# Mutating a nanobody against a PTS EIIB domain

The target was a PTS EIIB type-3 domain-containing protein from Bacilli. The binder, a nanobody, sat across a site made of helical surfaces and neighbouring loops.

Target sequence: MANILLCCNEGMSTSFLVKKMQEVADANGLKVKIWAVSEPKVDTESKEADVVLLGPQIAFMRDTIAERLGTRIPVQAINAEDFGRLNASKILKEGLMLIRKNREEKGE

Starting nanobody: EVQLVESGGGQVETGGSLRLSCQASGSTSSIYLMAWFRQRPGKEREFVATIFIRDGFTTYGSSVKGRFTISRDNAKSTVYLQMNSLKPEDTAVYYCYAYSKSGESWGQGTQVTVSS

This is the structural model for those sequences.
């Protein structure tokens, strides 16, 4: 099970990108949980997450959020072109690659 | 639901400029982002530019960055694509796109033709 947390600006619907990413995962037989929260909730919600993906609107906060969360899980900004074109397949693949790399680095 | 109508397409010589407009109607207050995509002859549809309505953040495809500018008016119901330094490779049908609470909406497309 891979738990993917998206962190976006307030007012962004959680429905479209999360749903598209979940549809891609289901179609490929991947066991994932995908959800989205606003930035003020990321510290609490990341406790259940294996990766935090930041919407491009808050990409500038990447280092600050990563410092707050420590080295437990990776934090990465979503590529602005991929987000703007709603490329759910690529975003999902990159999130899963980050989880795998982190688990390998930690001997998991 | 949201309806989108593009305008401003036409023919222009290489090096010229065009400005496309996309007017949104319907449930426009629920729009999170608007974008332009294009389909060049014989190619798949490709991303051109996006503007996020709440904070005005913009992104561009690599082939148009620095030449095209996406913008919107203060009413936030109309977005524009200013296309400068046009090349024959920019010849395509340009589609307006919106993502809102009601889902995706696409315009009918407007033809842009850049002659040598």
């Amino acid at each position: 099970m891979a738990n993917i947390l998206l962190c976006c600006n307030e007012g962004m619907s959680t429905s479209f990108l999360v749903k598209k990413m979940q549809e891609v995962a289901d179609a490929n037989g991947l066991k994932v949980k995908i959800w989205a929260v606003s930035e003020p909730k990321v510290d609490t919600e990341s406790k259940e997450a294996d990766v935090v993906l930041l919407g491009p609107q808050i990409a500038f906060m990447r280092d600050t959020i990563a410092e707050r969360l420590g080295t437990r899980i990776p934090v990465q900004a979503i590529n602005a072109e991929d987000f703007g074109r709603l490329n759910a397949s690529k975003i999902l693949k990159e999130g899963l690659m980050l989880i795998r790399k982190n688990r390998e680095e930690k001997g998991e | 639901e949201v309806q989108l109508v593009e305008s401003g397409g036409g023919q222009v010589e290489t090096g010229g400029s065009l400005r496309l407009s996309c007017q949104a109607s319907g449930s426009t207050s629920s729009i999170y982002l608007m974008a332009w995509f294009r389909q060049r002859p014989g190619k798949e549809r490709e991303f051109v530019a996006t503007i996020f309505i709440r904070d005005g953040f913009t992104t561009y495809g690599s082939s148009v960055k620095g030449r095209f500018t996406i913008s919107r008016d203060n009413a936030k119901s109309t977005v524009y694509l200013q296309m400068n330094s046009l090349k024959p490779e920019d010849t395509a049908v340009y589609y307006c796109y919106a993502y809102s609470k009601s889902g995706e909406s696409w315009g009918q497309g407007t033809q842009v033709t850049v002659s040598s």

Numbering runs sequentially along each chain rather than following an antibody scheme. All structures and binding outcomes here were predicted, with no experimental measurements behind them.

At the start, the binder's CDR2 placed Phe52 against target Phe83, Phe57 against target Pro56 and Gln57, and Thr59 against target Ala80, while its Thr50 hydrogen-bonded to the backbone of target Gly84. Framework Phe47 covered target Glu81, Gly84 and Arg85. In CDR3, Tyr99 rested on target Phe16, and Glu104 formed a salt bridge with target Lys20.

## Trial 1: Thr59→Tyr and Tyr97→Trp

According to the prediction, the variant with Thr59→Tyr and Tyr97→Trp bound worse than the starting design. Binder Thr59 had rested on target Ala80, and Tyr97, in CDR3, had grazed target Leu86. The larger rings may have crowded the interface, but the variant could not be placed reliably.

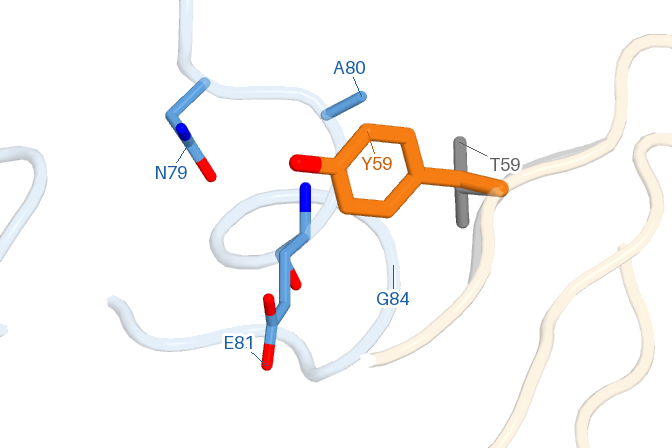
Thr59→Tyr overlaid on the earlier pose, with the old side chain gray, the new one orange, and target Asn79, Ala80, Glu81 and Gly84 blue. Only one of the repeated predictions is pictured each time, with dashes for its possible hydrogen bonds; the text follows the consensus of the predictions, so the two can differ.

## Trial 2: Tyr32→Gln and Asp55→Thr

For Tyr32→Gln with Asp55→Thr, predicted binding went down. The binder's CDR1 Tyr32 had only brushed target Met12, as Asp55 had target Asn9 and Gln57. Such light contacts did not explain the loss, and no trustworthy pose emerged. The starting design stayed.

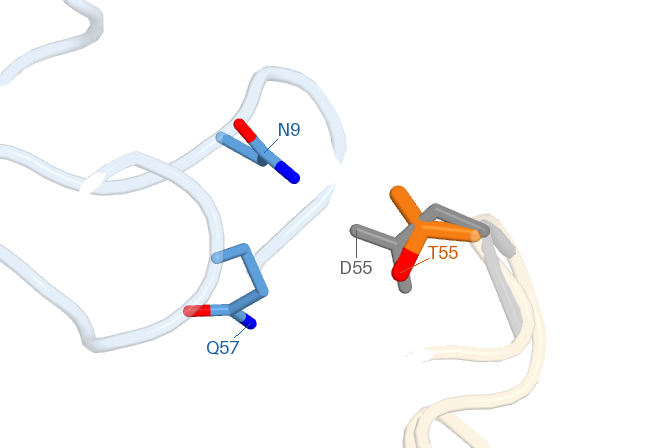
Asp55→Thr overlaid on the earlier pose, with target Asn9 and Gln57.

## Trial 3: Thr59→Ile

The binder was altered by Thr59→Ile, and its modelled grip tightened. Where threonine had met only target Ala80, isoleucine also reached Phe83 and Gly84. Trading a hydroxyl for more hydrocarbon probably suited this nonpolar patch of helix while preserving the branched shape. This became the best design so far.

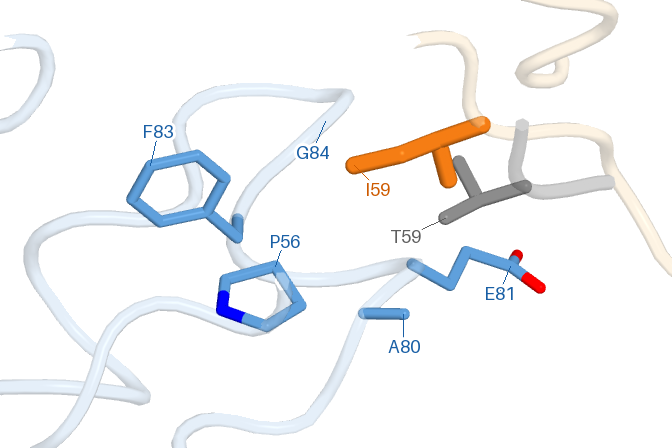
Thr59→Ile with target Ala80, Phe83 and Gly84.

## Trial 4: Asp55→Pro and Tyr99→Leu

Given Asp55→Pro and Tyr99→Leu, the binder was predicted to be a looser partner than the best design so far. Its Tyr99 had by now spanned target Phe16, Lys20 and Leu86, whereas leucine kept only Phe16, and Pro55 remained marginal. Binder Tyr32, Leu33 and Phe52 also left target Phe16, with the two aromatics finding other partners. Leucine's shorter reach may have contributed.

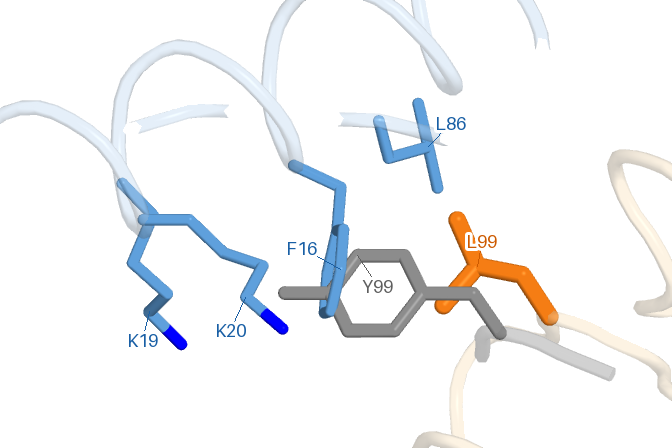
Tyr99→Leu with target Phe16, Lys19, Lys20 and Leu86.

## Trial 5: Asp55→Arg and Tyr99→Lys

With Asp55→Arg and Tyr99→Lys, the computed hold loosened greatly. No dependable pose was found. Lysine would have put a positive charge near target Lys20 while removing a ring from Phe16 and Leu86, although the charge reversal at binder position 55 could also have mattered.

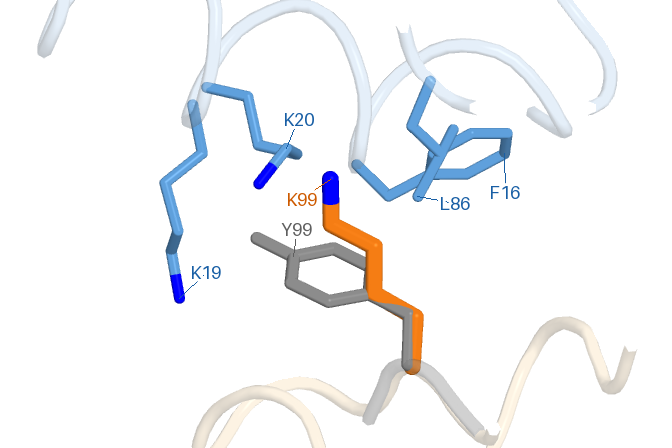
Tyr99→Lys overlaid on the earlier pose, with target Phe16, Lys20 and Leu86.

## Trial 6: Tyr32→Arg and Arg54→Gln

The prediction had the variant with Tyr32→Arg and Arg54→Gln binding far worse than the best design so far. Binder Tyr32 had leaned on target Phe16, while Arg54 had scarcely reached target Gly11. Losing the aromatic pairing was a plausible cost, but the new arrangement was too uncertain to read.

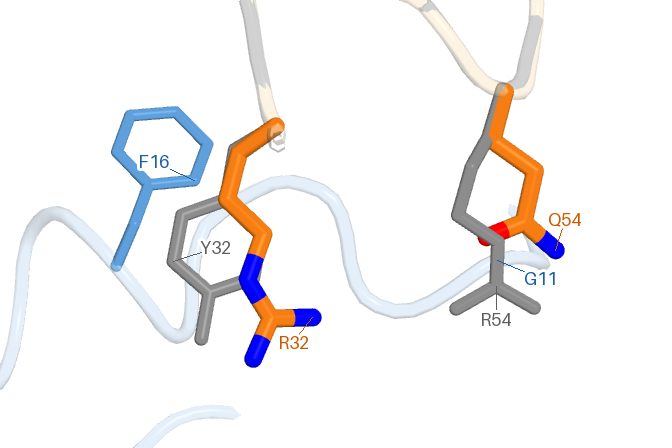
Tyr32→Arg and Arg54→Gln overlaid on the earlier pose, with target Gly11 and Phe16.

## Trial 7: Tyr32→Ser

For Tyr32→Ser alone, predicted binding fell. Serine still touched target Phe16 and added Met12, and binder Arg54 settled against target Gly11. These added contacts did not account for the drop; perhaps a small polar side chain covered the target's ring less well than tyrosine had.

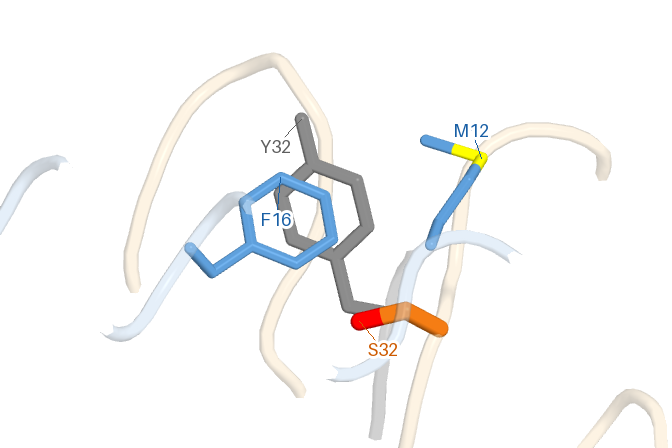
Tyr32→Ser with target Met12 and Phe16.

## Trial 8: Leu33→Met and Arg54→Gly

The binder received Leu33→Met and Arg54→Gly, which strengthened its predicted grip. Its Leu33 had contacted target Phe16 and Leu86, and methionine kept only Leu86; glycine gave up arginine's faint contact with target Gly11. The contacts left the gain unexplained, though a more adaptable side chain or a freer CDR2 turn might have helped. Both mutations were carried forward.

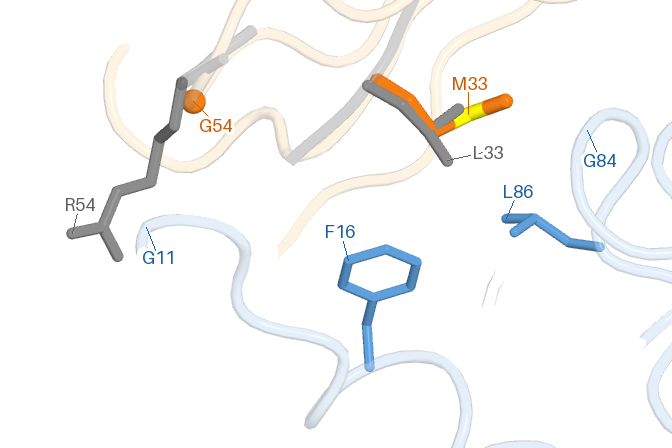
Leu33→Met and Arg54→Gly with target Gly11, Phe16, Gly84 and Leu86.

## Trial 9: Tyr32→Pro

With Tyr32→Pro built in, the binder was expected to be a weaker partner than the best design so far. Proline, like tyrosine, lay against target Phe16, so simply touching that residue seemed insufficient. The missing aromatic ring or a constrained CDR1 backbone could have been responsible.

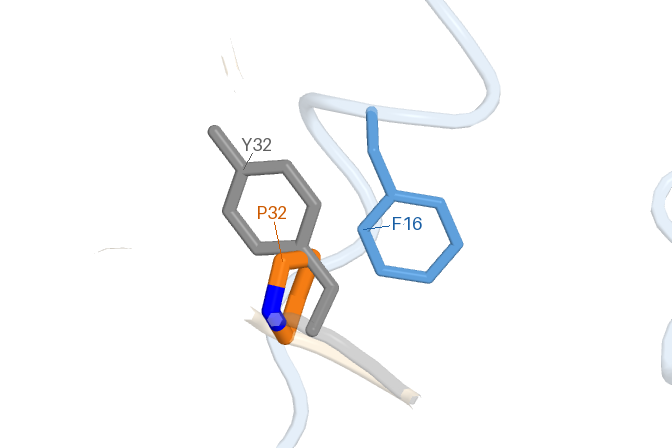
Tyr32→Pro with target Phe16.

## Trial 10: Phe57→Ile and Tyr99→Phe

With Phe57→Ile and Tyr99→Phe, the modelled hold weakened sharply. Binder Phe57 had covered target Pro56 and Gln57, and Tyr99 had covered target Phe16, Lys20 and Leu86. The variant had no reliable placement, and the cost of removing a ring at one position could not be separated from that of removing a hydroxyl at the other.

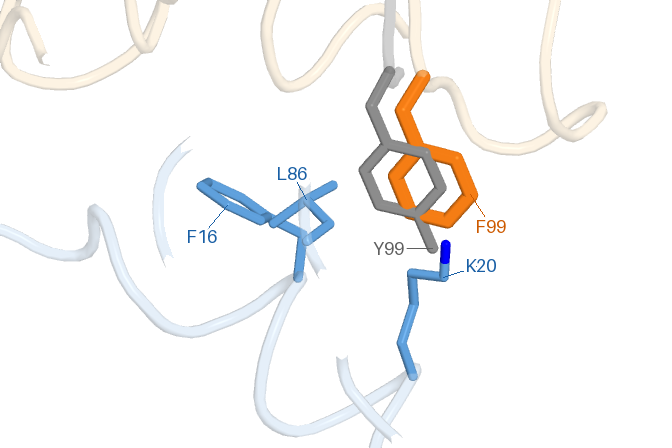
Tyr99→Phe with target Phe16, Lys20 and Leu86.

## Trial 11: Ile59→Thr and Tyr99→Leu

The variant with Ile59→Thr and Tyr99→Leu was predicted to bind far worse than the best design so far. Threonine retained only target Ala80, and leucine only target Phe16. Binder Phe52 lost target Phe16, binder Asp55 lost target Met12, and the salt bridge to target Lys20 broke. Thinning two patches together probably unsettled the wider interface.

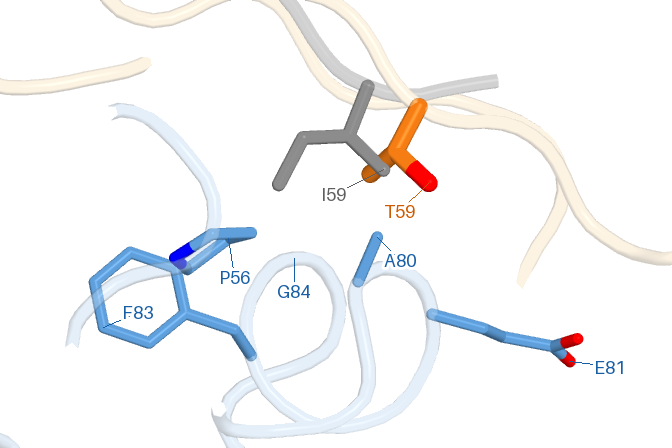
Ile59→Thr with target Ala80, Phe83 and Gly84.

## Trial 12: Met33→Leu and Tyr99→Leu

For Met33→Leu with Tyr99→Leu, computed binding dropped steeply. The pose shifted, leaving both leucines on target Leu86 and binder position 99 away from target Phe16 and Lys20. Binder Phe52 exchanged target Met12 and Phe16 for Ser13 and Leu86, and binder Phe47 lost target Arg85. Tyrosine may have helped set the binder's orientation, though neither mutation was isolated.

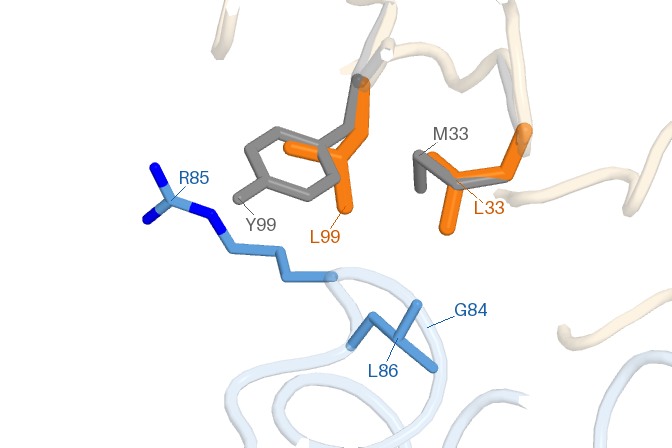
Tyr99→Leu and Met33→Leu with target Gly84, Arg85 and Leu86, the old binder overlaid on the new pose.

## Trial 13: Tyr32→Gly and Glu104→Pro

The binder was changed by Tyr32→Gly and Glu104→Pro, and its predicted grip became much looser. Glycine made a backbone hydrogen bond to target Ser13 in place of tyrosine's contact with Phe16, and proline could not keep the salt bridge to target Lys20. Binder Phe52 also moved off target Met12 and Phe16. The new hydrogen bond was apparently poor compensation.

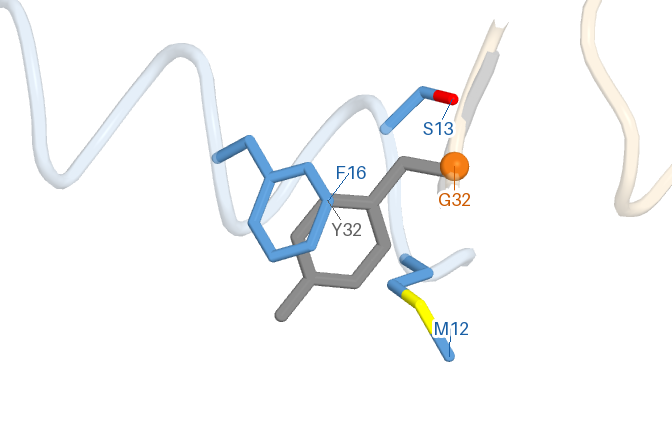
Tyr32→Gly with target Met12, Ser13 and Phe16.

## Trial 14: Phe52→Trp and Phe57→Pro

Given Phe52→Trp and Phe57→Pro, the binder was modelled as a much weaker partner. Its Phe52 had nestled among target Met12, Phe16 and Phe83, and its Phe57 against target Pro56 and Gln57. Tryptophan may have been too large, or proline may have distorted CDR2; there was no convincing pose to decide between them.

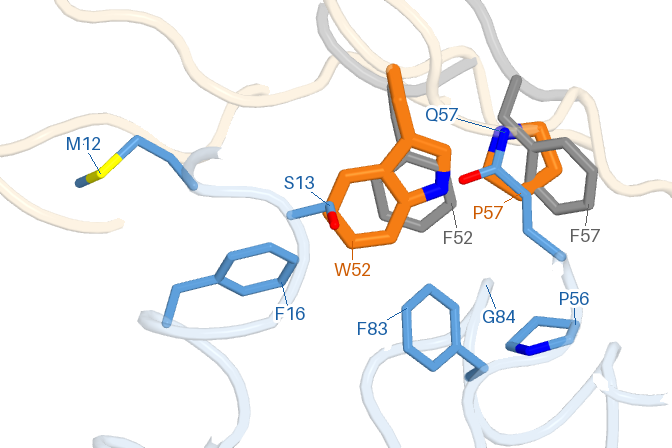
Phe52→Trp and Phe57→Pro with target Met12, Phe16, Pro56, Gln57 and Phe83.

## Trial 15: Met34→Ile and Asp55→Asn

With Met34→Ile and Asp55→Asn, the predicted hold tightened. Asparagine kept aspartate's contact with target Met12 and added a hydrogen bond to target Gln57, plausibly because an amide can donate as well as accept. Binder position 34 made no lasting target contact before or after, but an indirect contribution remained possible. Both mutations were kept.

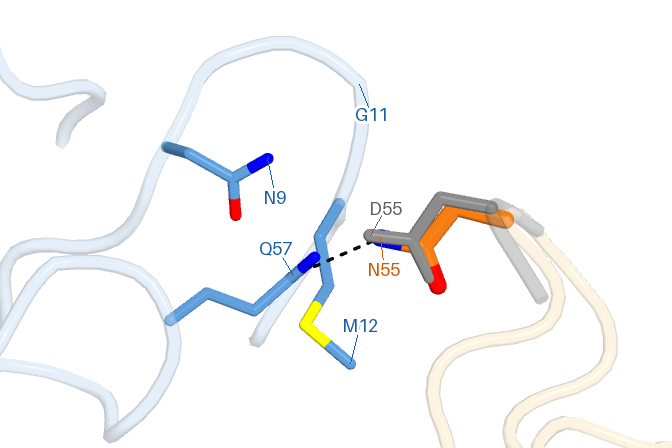
Asp55→Asn with target Asn9, Gly11, Met12 and Gln57.

## Trial 16: Tyr32→Asn and Ile59→Leu

According to the prediction, the variant with Tyr32→Asn and Ile59→Leu bound far worse than the best design so far. Tyrosine had lain on target Phe16, and isoleucine on target Ala80, Phe83 and Gly84. The lost ring and the altered branching were both suspects, but the new contacts could not be established.

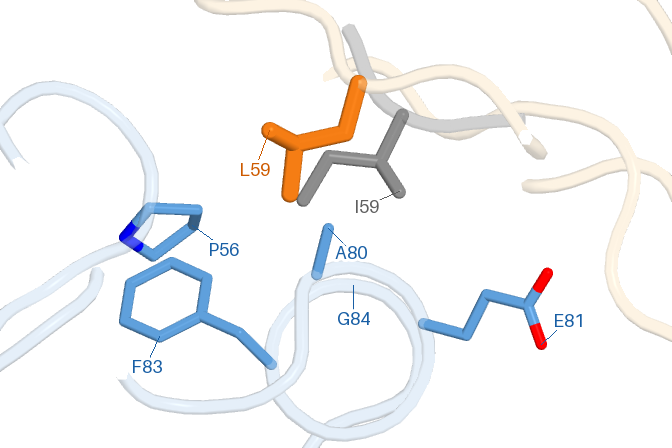
Ile59→Leu with target Ala80, Phe83 and Gly84.

## Trial 17: Asn55→Ser and Tyr99→Ile

For Asn55→Ser with Tyr99→Ile, predicted binding declined. Serine hydrogen-bonded to target Glu10 instead of Gln57, while isoleucine kept target Phe16 and Leu86 but missed Lys20. Binder Phe52 slid from target Met12 and Phe16 to Glu10 and Ser13, and framework Phe37 lost target Arg85. The shorter side chains seemed to support a poorer fit.

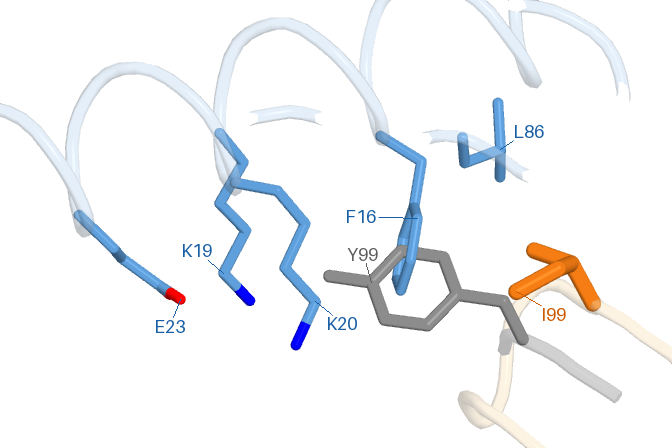
Tyr99→Ile with target Phe16, Lys20 and Leu86.

## Trial 18: Phe57→Ile

The binder was altered by Phe57→Ile alone, which loosened its computed grip. Isoleucine kept target Met12 and Gln57 but lost Pro56, and binder Asn55 no longer hydrogen-bonded to target Gln57. The flat ring probably both covered the proline and steadied the neighbouring polar contact.

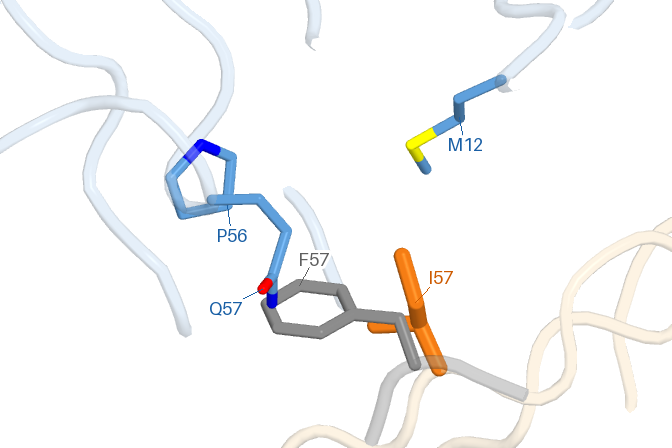
Phe57→Ile with target Met12, Pro56 and Gln57.

## Trial 19: Met33→Phe

With Met33→Phe introduced, the binder was predicted to be a far looser partner. Methionine had rested against target Leu86, whereas the variant could not be positioned with confidence. A space that accommodated leucine and methionine may have been too tight for a rigid ring.

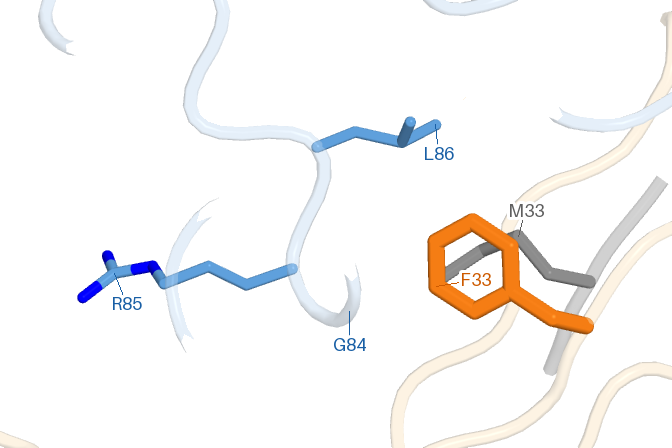
Met33→Phe with target Gly84, Arg85 and Leu86.

## The final design: Leu33→Met, Met34→Ile, Arg54→Gly, Asp55→Asn and Thr59→Ile

The overall best was the design from trial 15, which included the mutations from trials 3 and 8. It was predicted to bind far better than the start, with moderate confidence in its modelled interface.

Final sequence: EVQLVESGGGQVETGGSLRLSCQASGSTSSIYMIAWFRQRPGKEREFVATIFIGNGFTIYGSSVKGRFTISRDNAKSTVYLQMNSLKPEDTAVYYCYAYSKSGESWGQGTQVTVSS

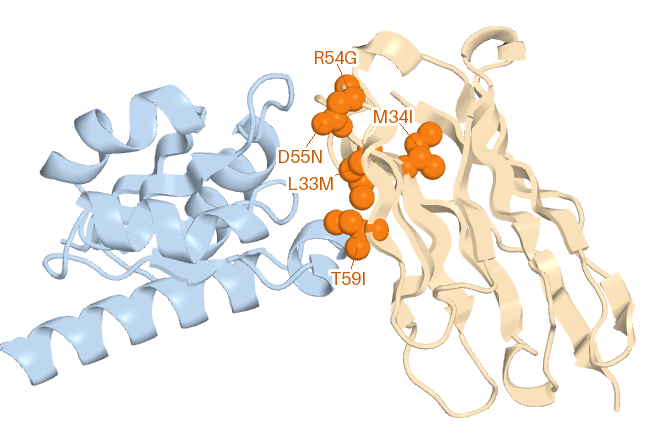
The whole final complex, with the target pale blue, the binder pale orange, and side chains that differ from the start as orange spheres.

## What this target wants from a binder

The predictions favored aromatic cover around target Phe16, supplied by binder Tyr32, Phe52 and Tyr99. Every variant that replaced one of these fared worse, although only Tyr32 was replaced alone. Along target Ala80 to Leu86, they favored moderately sized hydrophobic side chains: binder Ile59, the only gain traced to a single mutation, and Met33, which arrived together with Gly54. Binder Phe37, Phe47 and Thr50 also engaged this stretch but were never varied.

At target Pro56 and Gln57, the favored arrangement was a ring at binder position 57 beside an amide at 55. On the other side of the site, acidic binder Glu104 paired with target Lys20.

The predictions argued against small residues or proline at binder position 32, a bulky ring at 33 and an aliphatic substitute at 57. With less certainty, because those mutations came in pairs, they also disfavored replacing binder Tyr99 or Ile59, enlarging Phe52 and giving up the salt bridge.